The binder, an antibody Fv, covers a largely helical surface of the phosphocarrier protein HPr from Lentisphaerota, where hydrophobic side chains lie beside an arginine and a neighbouring loop. All structures and binding effects here are computed predictions, with no experimental measurement behind them.

The target sequence is: MFEKKIQIQNKAGIHCRPSSMIMGTVETFPGHEFLLESSRGTSNLKSILDLLALGLQFKDTATLRVTGPEEQAAGEKIAELFEHEYDFH

The starting design, numbered sequentially along each chain, is: VH: QVQLQQSGAELAKPGASVNLSCKASGYTFTKALTHWVKQRPGQGLEWIGYILPVPVVISYNQQFKDKATLTADKSSSTAYMQLSRLTYEDSSVYYCARVMLIGNVFTFALDVWGTGTTVTVSS VL: DVLMTQIPLSLPVSLGDQASISCRSSQNLDFLNGPTFLEWYLQKPGQSPKLLIYKASNRFSGVPDRFSGSGSGTDFTLKISRVEAEDLGVYYCFQNLQDPSTFGSGTKLEIK

Predicted starting complex, target first:
């Protein structure tokens, strides 16, 4: 099982566009189970609406867990997307 | 059948407000963004903004922030755009269009468009 | 705002010709090493726009295979291998990476 603590670095948080990019990348890793646990709630990354409903904000922390045949690669990729700065200036 | 049905033509005076509607059918309205796009007669397209009904998320083109107000009524599957303080520059066709967030997340594009509502601002 | 520049503004063709439309963005539209948020729309006379291509190169469902999109970064091309009468209208590129999302000025495909 892959496990990594992440911190949201996007100043506007994980709004529609970051969520779409994350969910689109999750779909490229079939046969994996994802779990994101935060103080705002939990998502299994199966529903973009559930991810948006968490309302993850700048500096929020969460624990990402991934289980599957390529869990290391999938986990590192998804963690990178959660920590990406989508809206900078 | 997936459709966006837009309200009929509006004739308004300068300084007035109009409320345009966009009724969704054939898909789950709360699982999609509804975008709004302006087209002046014989001209190109301008993006106004979008609304997601649940959770409520709204984004505006800064150009339209003081002109347009986006709302949605999930019980009637209808998105609304109010245009306020109308001027002659607001005379245009206004389109709604959807971005589906479930099943088509990789697309993330305006895959279904309404038929447009013509707004004419005249004395 | 991301400026989208289309060339040409008008493209006269004969039916059966190959057509090529260029779109250039003022900013890179690639997301990391992932998808490119560039779309193509066709607005036929008197109609609403319709989606042709998303993520630079993917044909939307029901779009004929004579349409192809290509490019990455800031330079994009839409090609029509054999223009048919139903292909006439105005083509718009659209960036959907940064708010505000922005359209190109349009390219009118018309008969010579």
């Amino acid at each position: 099982m892959f496990e990594k603590k992440i911190q949201i670095q996007n100043k506007a948080g994980i709004h529609c566009r970051p969520s779409s990019m994350i969910m689109g990348t999750v779909e490229t890793f079939p046969g994996h189970e994802f779990l994101l646990e935060s103080s705002r709630g939990t998502s299994n990354l199966k529903s973009i609406l559930d991810l948006l409903a968490l309302g993850l904000q700048f500096k929020d922390t969460a624990t990402l867990r991934v289980t599957g045949p390529e869990e290391q690669a999938a986990g590192e990729k998804i963690a990178e997307l959660f920590e990406h700065e989508y809206d900078f200036h | 059948q997936v459709q966006l049905q837009q309200s009929g033509a509006e004739l308004a005076k300068p300084g007035a407000s109009v409320n345009l509607s966009c009724k969704a059918s054939g898909y789950t309205f709360t699982k999609a963004l509804t975008h709004w796009v302006k087209q002046r007669p014989g001209q190109g397209l301008e993006w106004i903004g979008y609304i997601l009904p649940v959770p409520v998320v709204i984004s505006y083109n800064q150009q339209f922030k003081d002109k347009a107000t986006l709302t949605a009524d999930k019980s009637s599957s209808t998105a609304y755009m109010q245009l306020s303080r109308l001027t002659y520059e607001d005379s245009s066709v206004y389109y709604c269009a959807r971005v589906m967030l479930i099943g088509n997340v990789f697309t993330f594009a305006l895959d279904v468009w309404g038929t447009g509502t013509t707004v004419t601002v005249s004395s | 705002d991301v400026l989208m520049t289309q060339i040409p503004l008008s493209l006269p063709v004969s039916l059966g010709d190959q057509a090529s439309i260029s779109c250039r963005s003022s900013q890179n539209l690639d997301f990391l090493n992932g998808p490119t948020f560039l779309e193509w729309y066709l607005q036929k006379p008197g109609q609403s726009p319709k989606l042709l291509i998303y993520k630079a190169s993917n044909r939307f469902s029901g779009v004929p295979d004579r349409f192809s999109g290509s490019g990455s970064g800031t330079d994009f091309t839409l090609k029509i291998s054999r223009v048919e009468a139903e292909d006439l209208g105005v083509y718009y590129c659209f960036q959907n990476l940064q708010d505000p999302s922005t359209f190109g000025s349009g390219t009118k495909l018309e008969i010579k």

At the start, the heavy chain meets target Cys16, Ser20, Ile48, Leu49 and Leu52. The light chain covers target Met21, Leu81, His84 and Tyr86, and both chains reach target Arg17. Each round is compared with the best design so far.

What do light Leu32→Asn and light Gln98→Trp do in the first round? They are predicted to be harmless, and the starting design stays. Asn32 gives up the leucine's packing against target His84, while the broad ring of Trp98 settles on target Tyr86, where the glutamine only grazed target Arg17. Losses and gains may cancel.

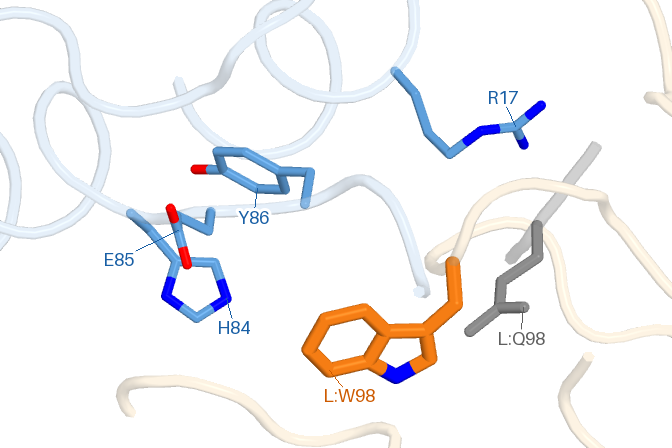
Light Gln98→Trp is shown near target Arg17, His84 and Tyr86, with the old side chain gray, the new one orange and target residues blue. These views use one predicted model apiece and draw its polar contacts as dashes; the text goes by what most predictions agree on, which may be fewer bonds.

How about light Asn96→Leu with light Gln98→Arg? This variant is predicted to bind worse, and it cannot be placed reliably on the target. Asn96 hydrogen-bonds to target Arg17 through both backbone and side chain. Leucine lacks the polar side chain, and Arg98 brings a like charge near Arg17, so either could be responsible.

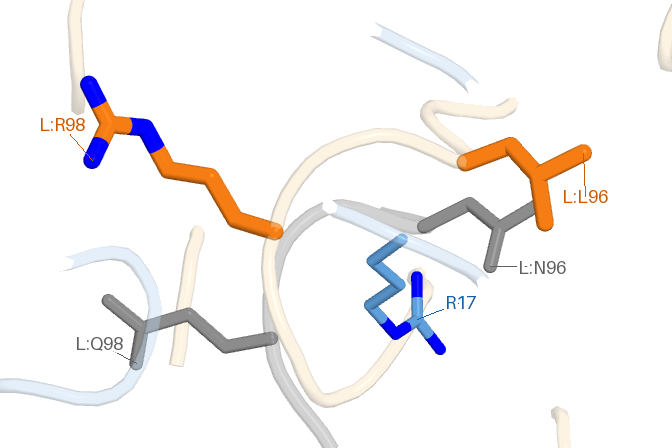
Light Asn96→Leu and Gln98→Arg are shown with target Arg17.

What follows from heavy Val105→Pro and heavy Phe108→His? The pair is expected to hurt. Val105 has no steady contact, but Phe108 rests against target Arg17 and Ser20. Histidine is more polar and proline may reshape the loop, though the new pose is too uncertain to tell which matters.

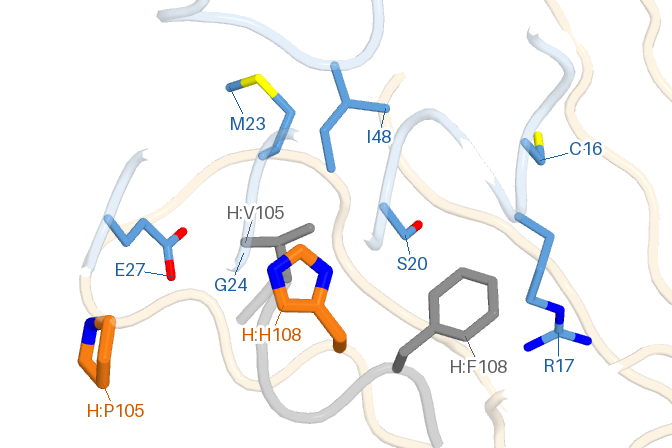
Heavy Val105→Pro and Phe108→His are shown with target residues including Cys16, Arg17 and Ser20.

And heavy Thr30→Trp with heavy Phe106→Arg? These mutations are expected to reduce affinity sharply, leaving no dependable pose. Thr30 only brushes target Leu49, and Phe106 only brushes target Glu27, so the old contacts do not explain a loss this large.

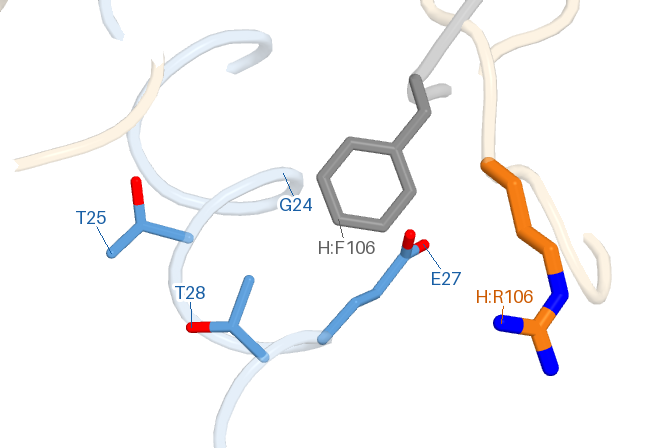
Heavy Phe106→Arg is shown near target Gly24, Thr25, Glu27 and Thr28.

Where do light Leu32→Phe and light Asp99→Glu lead? Predicted binding is about the same, and neither is kept. Phe32 holds the contact with target His84 and adds Leu81. Glu99 preserves the salt bridge to target Arg17 and also lies against it, suggesting that either acid can serve here.

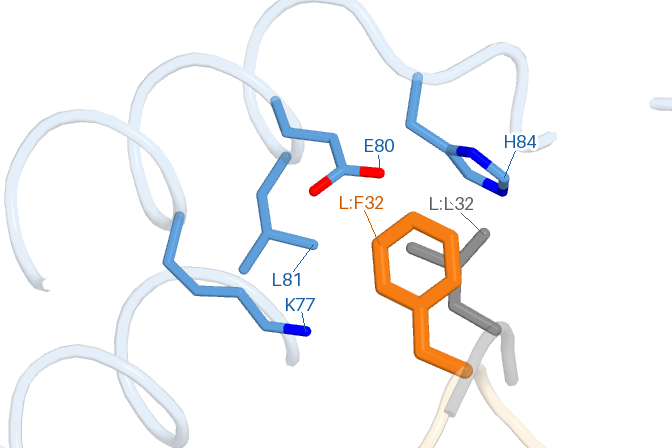
Light Leu32→Phe is shown with target Lys77, Glu80, Leu81 and His84.

What happens with light Phe31→Leu and light Leu97→Lys? Together they are predicted to be harmful, and the binder's placement becomes uncertain. Phe31 covers target Met21, Leu81, His84 and Tyr86, while the backbone of Leu97 bonds to target Arg17. Lysine could keep that bond, but its charge may be unwelcome beside the arginine.

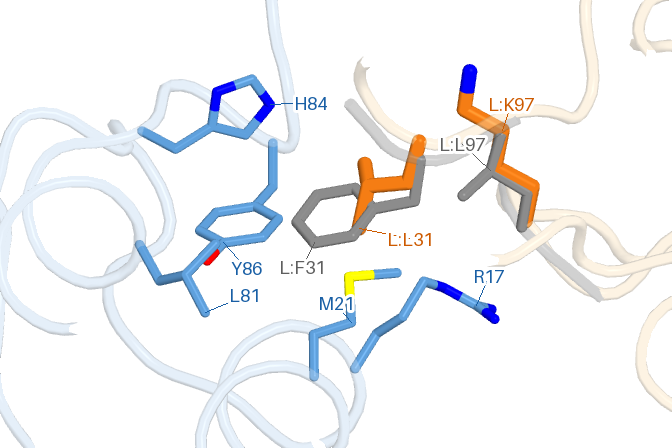
Light Phe31→Leu and Leu97→Lys, laid onto the earlier pose, are shown with target Arg17, Met21, Leu81, His84 and Tyr86.

How does the design take heavy Leu33→Arg and light Phe37→His? It is predicted to bind far worse, with no trustworthy pose. Leu33 sits against target Cys16, and Phe37 against target Met21. Both mutations make a nonpolar contact more polar, and Arg33 may also be repelled by target Arg17.

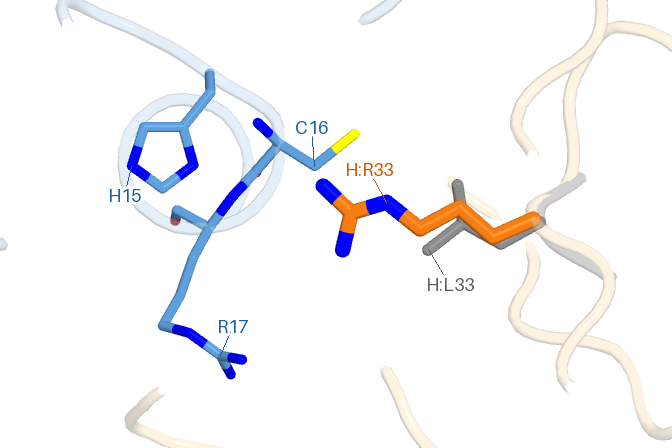
Heavy Leu33→Arg, laid onto the earlier pose, is shown with target His15, Cys16 and Arg17.

What about heavy Phe108→Tyr with light Leu97→Phe? They are expected to make little difference and are not carried forward. Tyr108 stays on target Ser20 but no longer packs against Arg17. Phe97 trades the backbone bond to Arg17 for contact with target Met21, which may compensate.

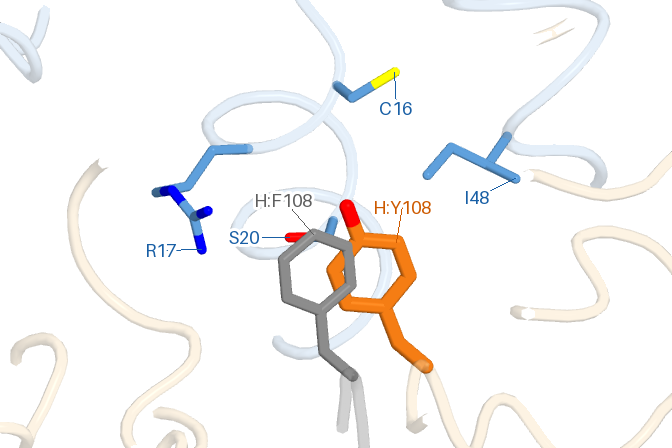
Heavy Phe108→Tyr is shown with target Cys16, Arg17, Ser20 and Ile48.

What comes of light Phe31→Ser and light Leu32→Tyr? The combination is expected to hurt, and no clear pose emerges. Serine removes the ring lying over target Met21, Leu81, His84 and Tyr86, while tyrosine adds bulk where leucine met His84. Their separate effects cannot be told apart.

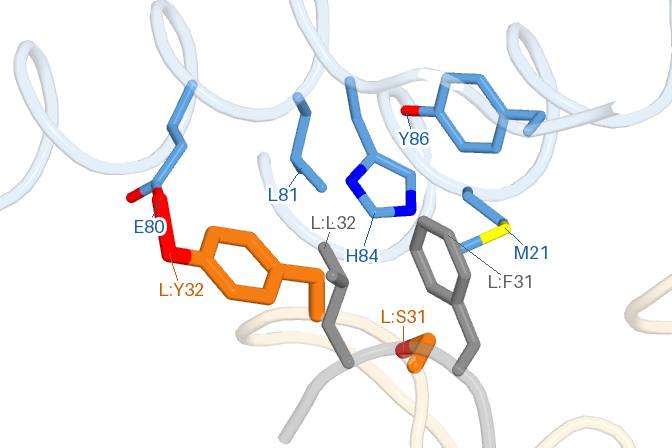
Light Phe31→Ser and Leu32→Tyr are shown with target Met21, Leu81, His84 and Tyr86.

How does heavy Val105→Pro fare alongside light Phe37→Thr? Weaker binding is predicted, again without a reliable pose. Threonine may be too short to replace the ring against target Met21. However, Pro105 has now appeared in two weaker variants, so an effect on its loop is also plausible.

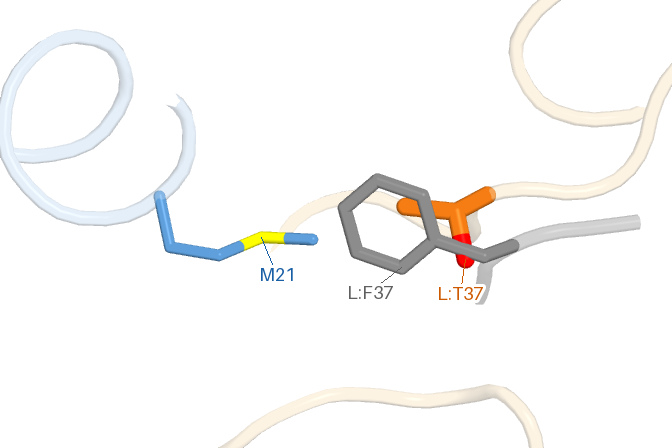
Light Phe37→Thr is shown with target Met21.

What is the effect of light Leu32→Gly with light Phe37→Tyr? They are expected to enhance affinity greatly, and this becomes the best design so far. Gly32 lets go of target His84, while Tyr37 keeps a ring on target Met21.

Elsewhere, heavy Asn104 now packs against target Met23 and Ser47 and hydrogen-bonds to the backbone of Lys46. Heavy Lys31 and Leu52 leave target Leu49, and heavy Phe108 leaves target Ser20. The benefit may come from this reseating, but neither mutation can be credited alone.

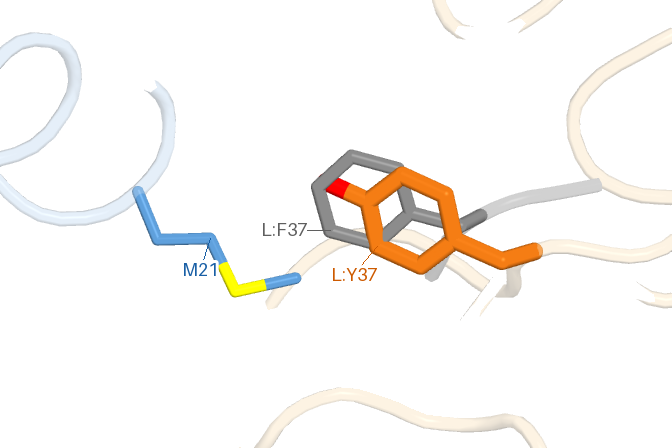
Light Phe37→Tyr is shown with target Met21.

What do heavy Val57→Ile and heavy Met100→Leu bring? They are predicted to be harmful and are dropped. Ile57 keeps target Cys16 and reaches target Leu52, while position 100 has no steady contact before or after. The pose shifts, restoring the packing given up in the previous round but taking heavy Pro55 off target Leu49 and Ala53, and heavy Asn104 off target Met23. That exchange may be the cost.

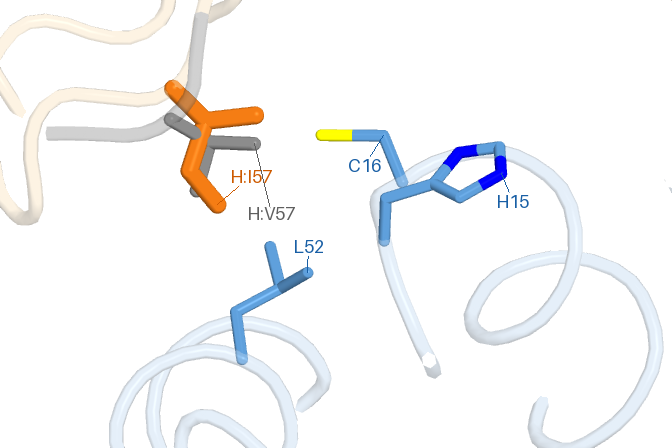
Heavy Val57→Ile is shown with target His15, Cys16 and Leu52.

And heavy Leu52→Lys with heavy Val105→Asp? A large fall in affinity is expected, and the binder finds no convincing placement. Heavy Leu52 lies against target Cys16, and Val105 skims target Ser20, Gly24 and Glu27. Lysine puts a charge at a nonpolar contact, and aspartate may repel Glu27.

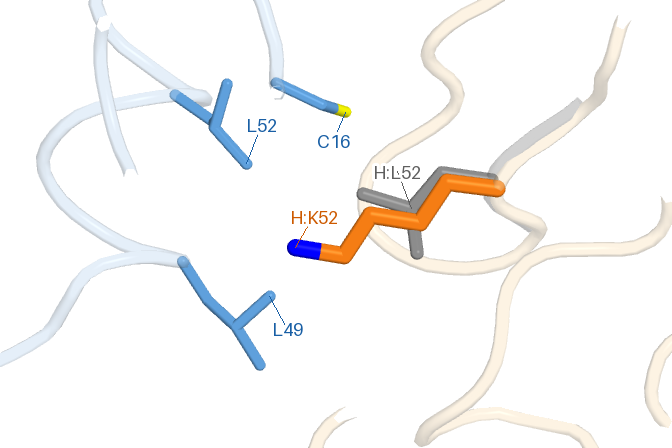
Heavy Leu52→Lys, laid onto the earlier pose, is shown with target Cys16, Leu49 and Leu52.

What happens when heavy Val57→Ile is paired with light Phe31→Asp? The variant is predicted to bind far better and becomes the best design so far. Ile57 again spans target Cys16 and Leu52. Asp31 gives up the ring's broad packing and only grazes target His84 and Tyr86.

Light Gln98 now hydrogen-bonds to the backbone of target Tyr86 and Phe88, heavy Phe108 regains target Ser20, and light Tyr37 leaves target Met21. Removing the ring may let the light chain settle differently. Yet leucine and serine at position 31 appeared in weaker variants, as did Ile57, so the accompanying mutations probably matter.

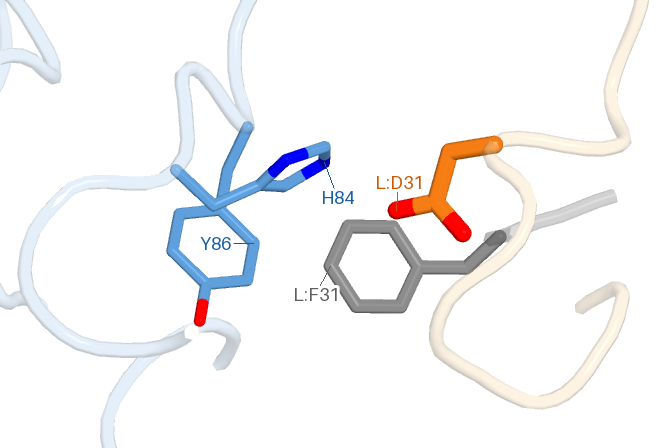
Light Phe31→Asp is shown with target His84 and Tyr86, the old binder laid onto the new pose.

How do heavy Asn104→Ile and light Gln27→His fare? They are expected to hurt badly and are not kept. Asn104 packs against target Met23, Ser47 and Ile48 and bonds to the backbone of Lys46 and Ile48, whereas Ile104 holds no steady contact. Heavy Phe106 also loses target Cys16 and its backbone bond to Ser20. His27 firms up a faint contact with target Phe88, so losing the asparagine's polar anchor seems the likelier cause.

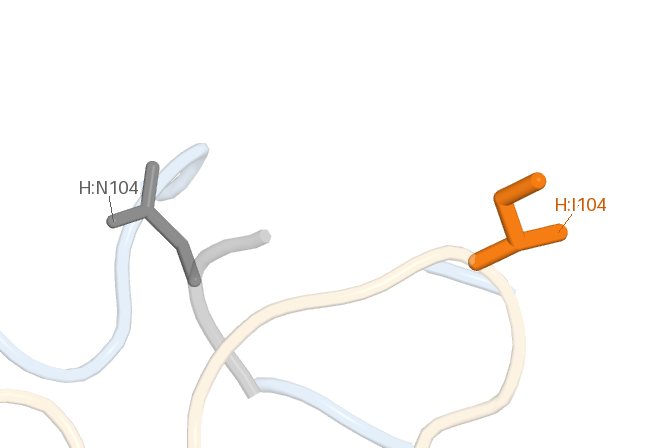
Heavy Asn104→Ile is shown with the old binder laid onto the new pose and no target residue close enough to draw.

The overall best design carries heavy Val57→Ile and light Phe31→Asp, Leu32→Gly and Phe37→Tyr. It is predicted to bind far better than the start, with a confidently modelled interface.

Its sequence is: VH: QVQLQQSGAELAKPGASVNLSCKASGYTFTKALTHWVKQRPGQGLEWIGYILPVPVIISYNQQFKDKATLTADKSSSTAYMQLSRLTYEDSSVYYCARVMLIGNVFTFALDVWGTGTTVTVSS VL: DVLMTQIPLSLPVSLGDQASISCRSSQNLDDGNGPTYLEWYLQKPGQSPKLLIYKASNRFSGVPDRFSGSGSGTDFTLKISRVEAEDLGVYYCFQNLQDPSTFGSGTKLEIK

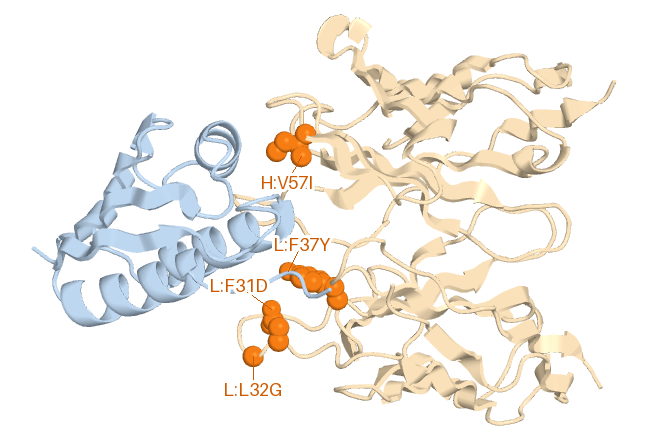
The whole final complex is shown with the target pale blue, the binder pale orange and the changed side chains as orange spheres.

What, then, does this target want from a binder? The predictions favor hydrophobic side chains over target Cys16, Ile48, Leu49 and Leu52, supplied by heavy Tyr50, Pro55, Ile57, Leu101, Phe106 and Phe108. Beside that patch they favor asparagine at heavy 104, bonding to the target's backbone.

Target Arg17 is best met by light Asn96, the backbone of light 97 and an acid at light 99. Light Gln98 bonds to the backbone of target Tyr86 and Phe88, and light Asn33 to target Lys77 and His84. The favored combination also has aspartate at light 31, glycine at 32 and tyrosine at 37, although none was tested alone.

The predictions argue against positive charge near Arg17, charged residues on the hydrophobic patch, proline or aspartate at heavy 105 and a nonpolar replacement for heavy Asn104, each seen only within a pair of mutations. Extra packing at a single position does not by itself promise better predicted binding.